# Fitting a nanobody to a DUF5615 protein, side chain by side chain

A glutamate juts from a helix of the target, a DUF5615 domain-containing protein from Pseudomonadota, carrying a negative charge among alanines, isoleucines and a valine. This was the surface that our nanobody faced. All structures here were computed rather than measured, so every effect on binding is a prediction too.

Target sequence: MKIIIDQQLPPVLARWLRDEHDIDAVHVREIRLKDAPDHDIWLEAKRRGAVVISRDADFANFARQDVAGRLVWLRIGNCTNPELIAVFEAIWPIVWARLLDGERFVELRND

Starting nanobody: EVQLVESGGGLVQPGGSLRLSCAASGRISSINAMGWYRQAPGKGRELVAGITSNGIVSGYADSVKGRFTISRDNAKNTLYLQMNSLRPEDTAVYYCAFKKINADSDGWKKERYWGQGTLVTVSS

Folding the sequences together gives this model.
Amino acid sequence: MKIIIDQQLPPVLARWLRDEHDIDAVHVREIRLKDAPDHDIWLEAKRRGAVVISRDADFANFARQDVAGRLVWLRIGNCTNPELIAVFEAIWPIVWARLLDGERFVELRND
Amino acid sequence: EVQLVESGGGLVQPGGSLRLSCAASGRISSINAMGWYRQAPGKGRELVAGITSNGIVSGYADSVKGRFTISRDNAKNTLYLQMNSLRPEDTAVYYCAFKKINADSDGWKKERYWGQGTLVTVSS
């Protein structure tokens, strides 16, 4: 299972997924999609069989209308890179297990 | 340095409750994430519940969601797991972990601290 990380999230998150979890994860800037429209990123993710990770509600709208795509939607406020990595360090194995069990749309929100 | 000590495990009947505690000793600063893991006989260690140190995000394995509650008391450097409606499949050694993470645009570093574990047995 592959992951594409949207422009609004930092590239360090893709590196964290690769290094800590041995996941095939890339940031959109690493595949020359940094300036691409959200829909083009969505289409590329589907072509690769990848899950999109994004904060952007546009991807949530795509996921609701398109069962062929997969999304992890971060509904958390703005945060620093250390704070973002802490969120993933705290709960990523839970998210990953849900994706492996076949969930296509996983939402992460503030408690 | 830093030592984590779990407590609160024991033998309990199905449907019962237990409250696990994980107290940190020594000098702790800049902890970013904390979690409870469990390892049943013959199985790997799995994350049961995680929480950020600032408390903004928590998450639970599907098998325990709605029954277990993770919480923390940063003033006491203590992590808790309230376990309700316990089932035989919850039988495992439970471990706490504290994680210090430094990350920026160029990279990240982490330190992870583990407790020695506390046994929870759910049996009639």

Numbering runs sequentially along each chain, without an antibody scheme. That glutamate, E89, formed salt bridges with K99, K110 and R112 in the binder's CDR3 loop. Nearby, binder I101 lay against target I85, A86 and E89, while binder W108 covered V12, W16, D19 and E20 on another helix. CDR2 hydrogen-bonded to the target's last residue, D111.

Each mutant was built on and compared with the best design so far, called the reference.

## 1. S58K+G59L+K99T

Carrying S58K+G59L+K99T, the binder was predicted to hold the target far more weakly than the starting design. Binder S58 had hydrogen-bonded to target D111, which lysine only grazed. T99 lost the salt bridge, hydrogen bond and packing that K99 had made with target E89, while L59 settled against target I91. The lost polar contacts were plausible culprits, but the three changes could not be separated, and none was kept.

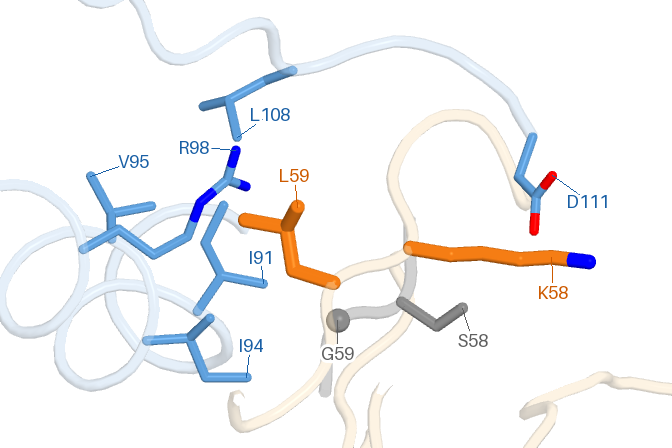
G59L and S58K near target I91, I94 and D111, with old side chains gray, new ones orange and target residues blue. In every panel, a dashed line is a polar contact in that particular model; the text follows the consensus of the predictions, so the two can differ.

## 2. I101H

In silico, I101H sharply lowered the expected affinity. Isoleucine had rested on target I85, A86 and E89, whereas the histidine mutant could not be placed reliably. A flat, polar ring probably suited this largely nonpolar patch less well than a branched hydrocarbon. Isoleucine stayed.

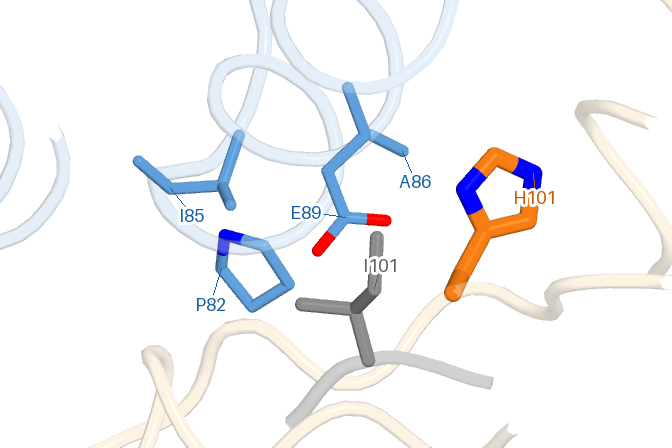
I101H beside target P82, I85, A86 and E89.

## 3. N32Y

For the N32Y mutant, predicted binding was much weaker than the reference's. In CDR1, asparagine had touched target A86, and tyrosine reached P82 and E83 as well. But the binder shifted, and its framework residue L47 left target P93 and I94. The larger ring apparently gained local contact at the expense of the overall fit, and it was dropped.

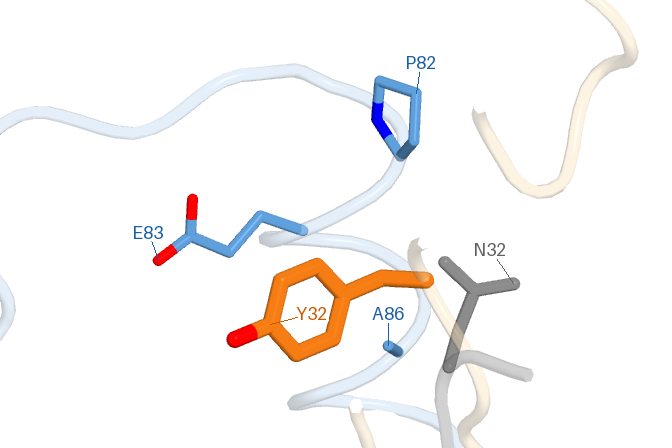
N32Y with target P82, E83 and A86.

## 4. G59D

The G59D mutant showed far poorer modelled binding. This CDR2 glycine had just brushed target I91 and I94. Aspartate pressed against I94, and the binder moved, losing the contacts of its A33 with target A90 and its L47 with P93 and I94. There may have been too little room for a side chain, especially a charged one beside isoleucines. Glycine was retained.

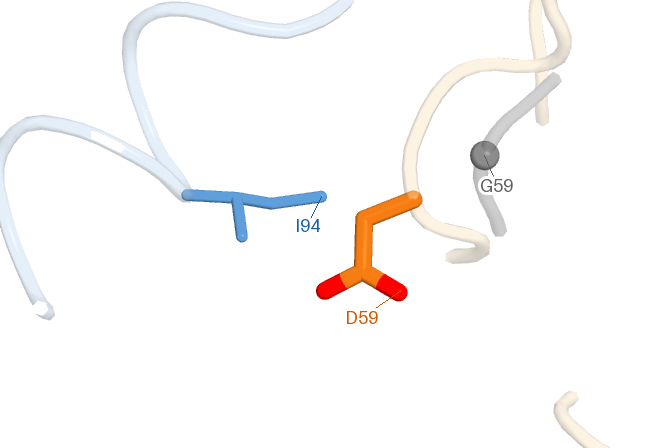
G59D beside target I94, with the old binder laid onto the new pose.

## 5. A33R

With A33R, the binder's computed interaction was far weaker than the reference's. Its alanine had nestled against target A86 and A90, and no dependable arrangement emerged for arginine. Where alanines meet, backbones sit close together, which likely left little space for a long, charged residue. The reference stood.

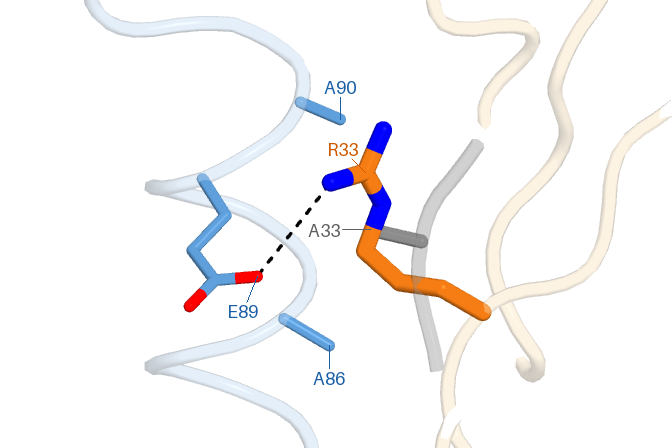
A33R with target A86, E89 and A90.

## 6. D104Y

D104Y was predicted to lower affinity. The CDR3 aspartate had only skimmed target V12 and N81, and tyrosine found no lasting partner. Elsewhere, binder R112 lost its salt bridge to target E89, but the local contacts offered no clear explanation. The change was discarded.

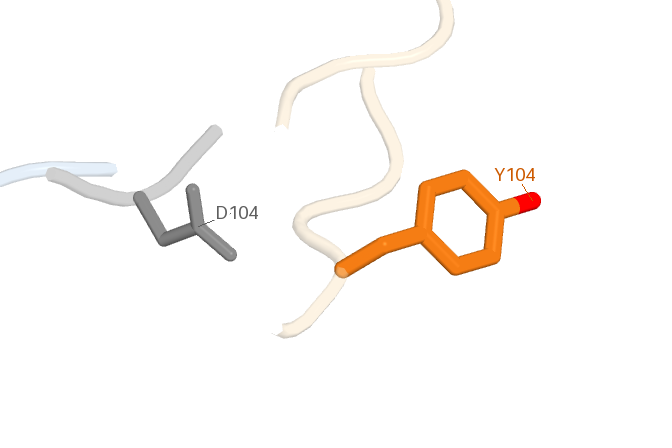
D104Y, with the old binder laid onto the new pose and no target residue close enough to draw.

## 7. S58R+I101L+A103L

For S58R+I101L+A103L, binding was expected to be weaker than the reference's. Binder R58 replaced serine's hydrogen bonds to target D111 with a salt bridge and packing. Both leucines touched less of the target than their predecessors: L101 kept I85 but lost A86 and E89, and L103 kept P82 but lost N81 and I85. A poorer CDR3 fit may have contributed, though no change was tested alone. All three were left behind.

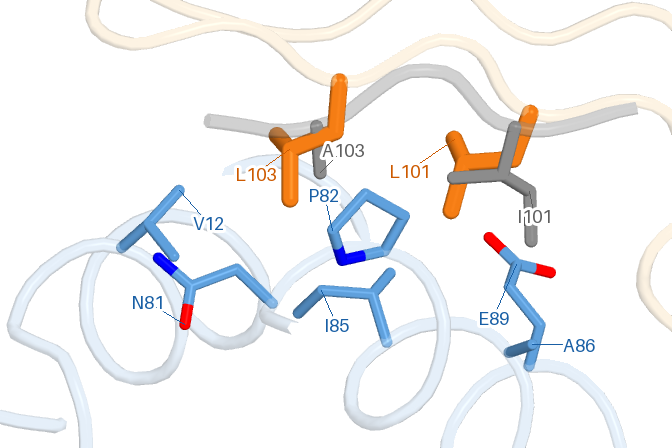
I101L and A103L near target N81, P82, I85, A86 and E89.

## 8. G50E

The G50E mutant showed much poorer predicted binding. Glycine had sat in glancing contact with target A90 and I91. Glutamate made no stable contact, and the binder slid, its L47 again leaving target P93 and I94. This nonpolar spot seemed to offer a carboxylate neither room nor a partner, so glycine stayed.

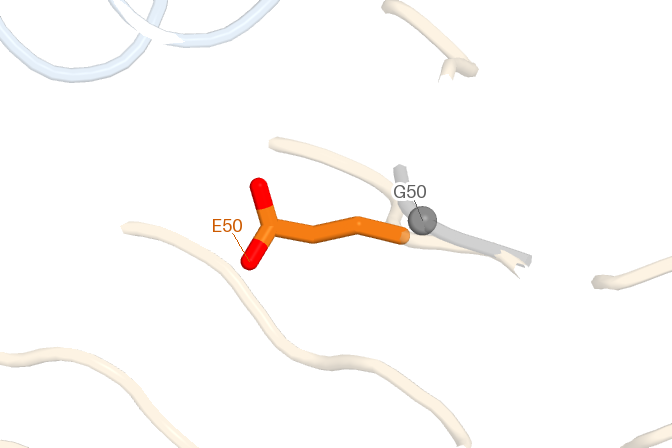
G50E, with the old binder laid onto the new pose and no target residue near enough to show.

## 9. S105D

Carrying S105D, the binder formed a stronger predicted interaction than the reference did. Serine had hardly engaged target R15 and N81. Aspartate hydrogen-bonded to N81, and its backbone bonded to R15.

The effect spread along CDR3. The backbone of binder D104 also bonded to target N81, and binder W108 added packing on R15 and a hydrogen bond to E20. Aspartate is a good hydrogen-bond acceptor and may have seated the whole loop better, even though binder R112 lost its bridge to target E89. This mutant became the reference.

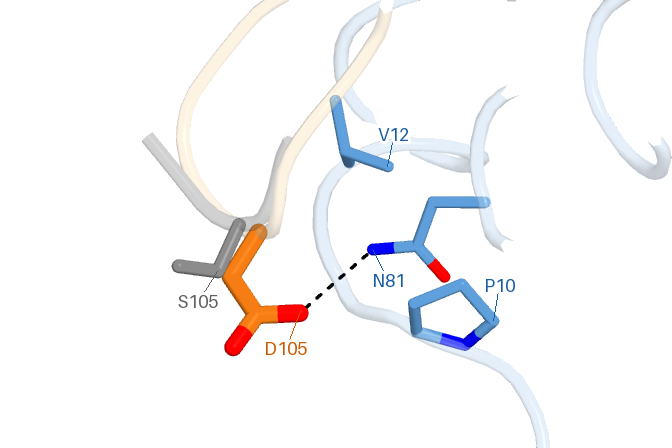
S105D with target P10, V12 and N81.

## 10. I56R+G107E+W108Y

In silico, I56R+G107E+W108Y raised the expected affinity. Where binder G107 had merely brushed target V12 and R15, glutamate formed a salt bridge with R15. Y108 preserved tryptophan's packing across target V12, R15, W16, D19 and E20, along with a hydrogen bond to E20. R56 kept the backbone pairing with target D111, and the backbone of binder D105 switched partners from R15 to V12.

The new charge pair was an appealing explanation, although its share was not isolated. All three changes joined S105D in the new reference.

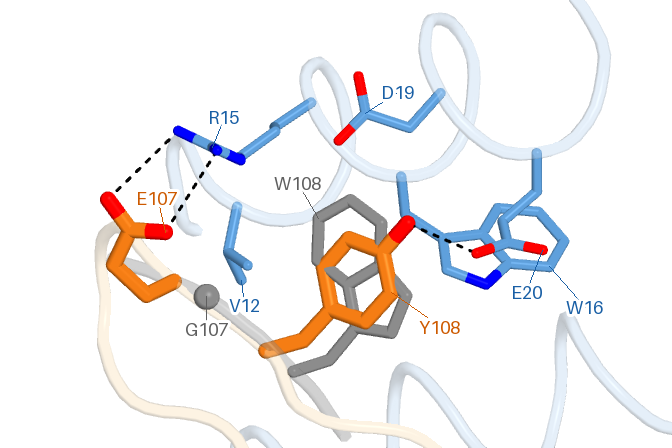
W108Y and G107E with target V12, R15, W16, D19 and E20.

## 11. G59W

For G59W, computed binding fell far below the reference's. Glycine had lain near target I91 and I94, but tryptophan leaned on V87 and A90. Binder N32 and A33 both lost target A86, and L47 lost P93. Since aspartate had also fared badly here, bulk looked a likelier common problem than charge. The change was rejected.

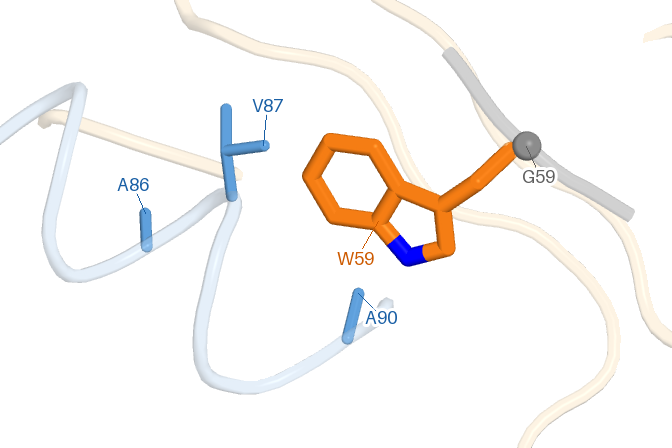
G59W near target A86, V87 and A90, with the old binder laid onto the new pose.

## 12. T52M+D106W+Y108H

The T52M+D106W+Y108H mutant showed far poorer predicted binding. In the reference, T52 had rested on target V87, D106 had grazed P11, V12 and R15, and Y108 had spanned the helix from V12 to E20. The mutant's placement was too uncertain to read new contacts. Extra bulk at 52 or 106, or the smaller ring at 108, could each have hurt. None was carried forward.

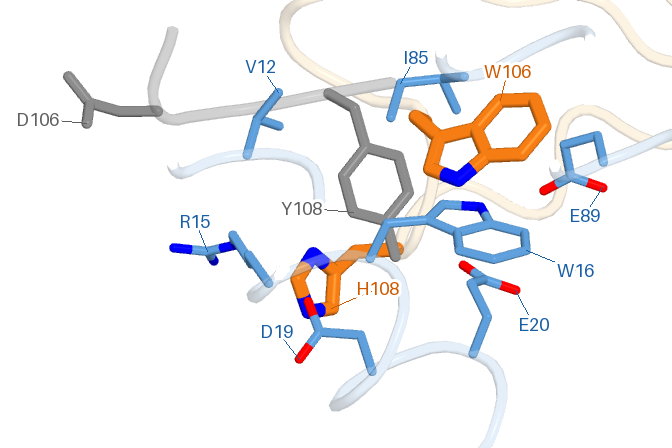
D106W and Y108H near target V12, R15, W16, D19 and E20, with the mutant laid onto the earlier design's pose.

## 13. Y108P

With Y108P, the modelled interaction was weaker than the reference's. Proline only skimmed target V12 and I85, giving up tyrosine's broad packing and its hydrogen bond to target E20. Binder N32 and A33 also lost target A86, though CDR1 picked up other contacts. Proline probably lacked the reach to cover the helix, and its constrained backbone may have altered the loop. Tyrosine remained.

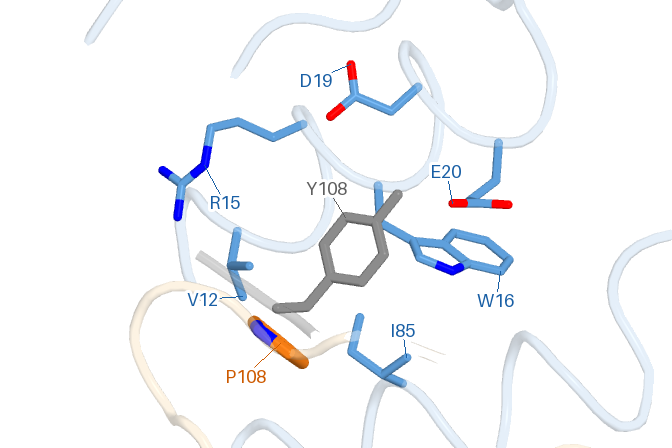
Y108P with target V12, R15, W16, D19, E20 and I85.

## 14. G50D+N102T+D105L

G50D+N102T+D105L was predicted to cut affinity steeply, and no trustworthy complex emerged. Binder G50 had lightly touched target A90 and I91, as N102 had P82. Leucine at 105 could not supply aspartate's side-chain hydrogen bond to target N81, and an acid at 50 echoed G50E. Either was a reasonable suspect, and the reference was unchanged.

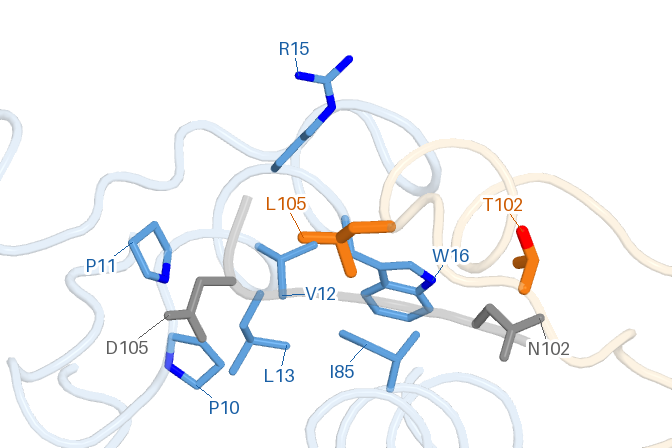
D105L and N102T near target P10, V12, R15 and I85, with the mutant laid onto the earlier design's pose.

## 15. A33L+S58E+D105L

For A33L+S58E+D105L, expected binding was far weaker than the reference's. The binder shifted, and L33 met target E89 where alanine had met A86. L105 kept the backbone bond to target V12 but lost the bond to N81. Binder positions 56 and 58 both let go of target D111, perhaps because E58 brought one acid toward another. With several regions disturbed, no single change could be blamed, and the set was dropped.

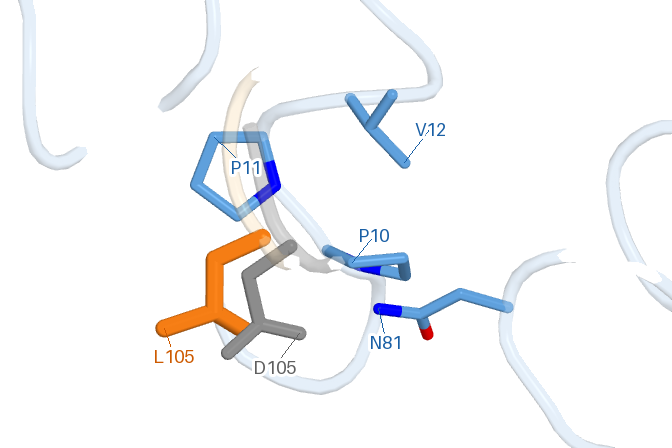
D105L with target P10, P11, V12 and N81.

## 16. R56I+S58T+E107D

The R56I+S58T+E107D mutant showed poorer computed binding. Yet binder I56 and T58 preserved the hydrogen bonds to target D111, D107 still paired with target R15, and binder R112 regained its bridge to E89. These contacts did not explain the decline, a reminder that keeping the same partners need not preserve predicted strength. The reference held.

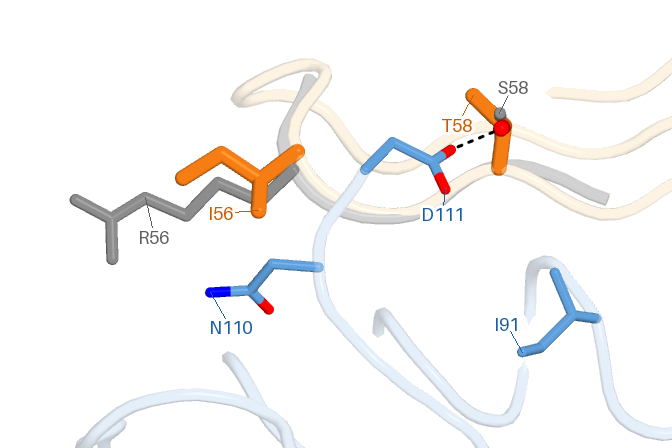
R56I and S58T near target I91, N110 and D111.

## 17. V57F+S58T+K110V

Carrying V57F+S58T+K110V, the binder roughly matched the reference in predicted strength. Binder V57 had touched target V87 and I91; phenylalanine kept V87 and traded I91 for I76, R109 and N110. T58 maintained the bonds to target D111.

Binder V110 still lay against target E89 but lacked lysine's salt bridges to E20 and E89, and binder R112 took up both. That handover may have cushioned the loss, or gains and losses may have cancelled. The changes were not adopted.

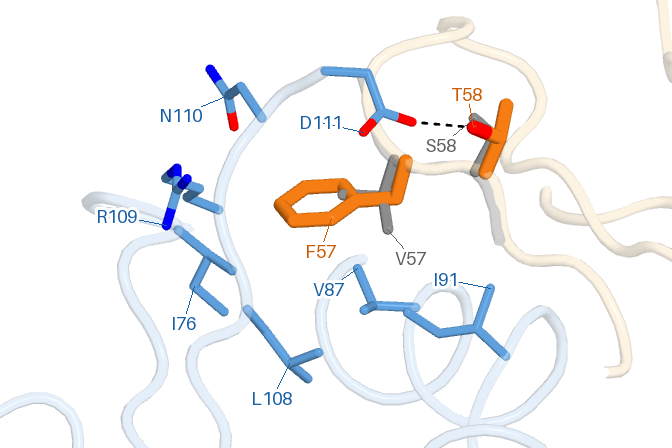
V57F and S58T with target I76, V87, I91, R109, N110 and D111.

## The resulting design

The best design carried I56R+S105D+G107E+W108Y, from mutants 9 and 10. It was predicted to bind far better than the start, with a confidently modelled interface. Like charges still sat close at binder D62 and target D101, and at binder K65 and target R98.

Final nanobody: EVQLVESGGGLVQPGGSLRLSCAASGRISSINAMGWYRQAPGKGRELVAGITSNGRVSGYADSVKGRFTISRDNAKNTLYLQMNSLRPEDTAVYYCAFKKINADDDEYKKERYWGQGTLVTVSS

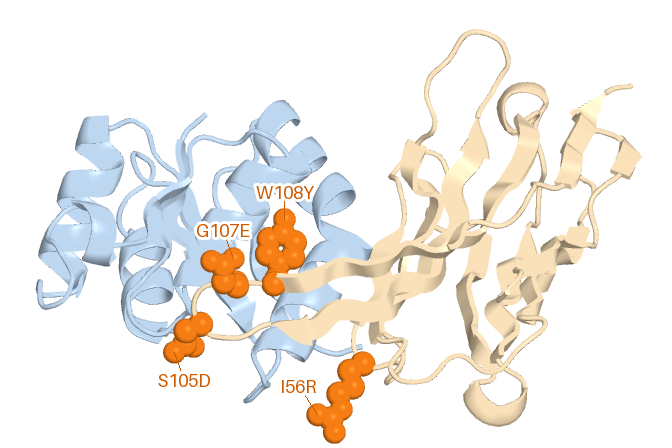
The whole final complex, with the target pale blue, the binder pale orange and side chains that differ from the start as orange spheres.

## What this target wants from a binder

Along the target helix bearing E89, the predictions favored a close fit: isoleucine at binder 101 against I85 and A86, and positive side chains around E89 itself. Binder K99 and K110 supplied that charge, although R112 appeared able to stand in for K110.

Further along CDR3, they favored aspartate at 105, bonding to target N81, the only gain traced to a single change. The best design also paired glutamate at 107 with target R15. At 108, a large, hydrogen-bonding aromatic, tyrosine or tryptophan, covered the target from V12 to E20. In CDR2, target D111 was held by the backbone of 56 and a small hydroxyl residue at 58.

The predictions argued against bulk at binder 32 and 33, replacing the glycines at 50 and 59, histidine at 101, tyrosine at 104 and proline at 108. Charged residues at 58 also appeared only in poorer mutants, though always alongside other changes. Overall, they favored staying small where the nanobody lay close to the nonpolar helix, and adding polar contacts through CDR3.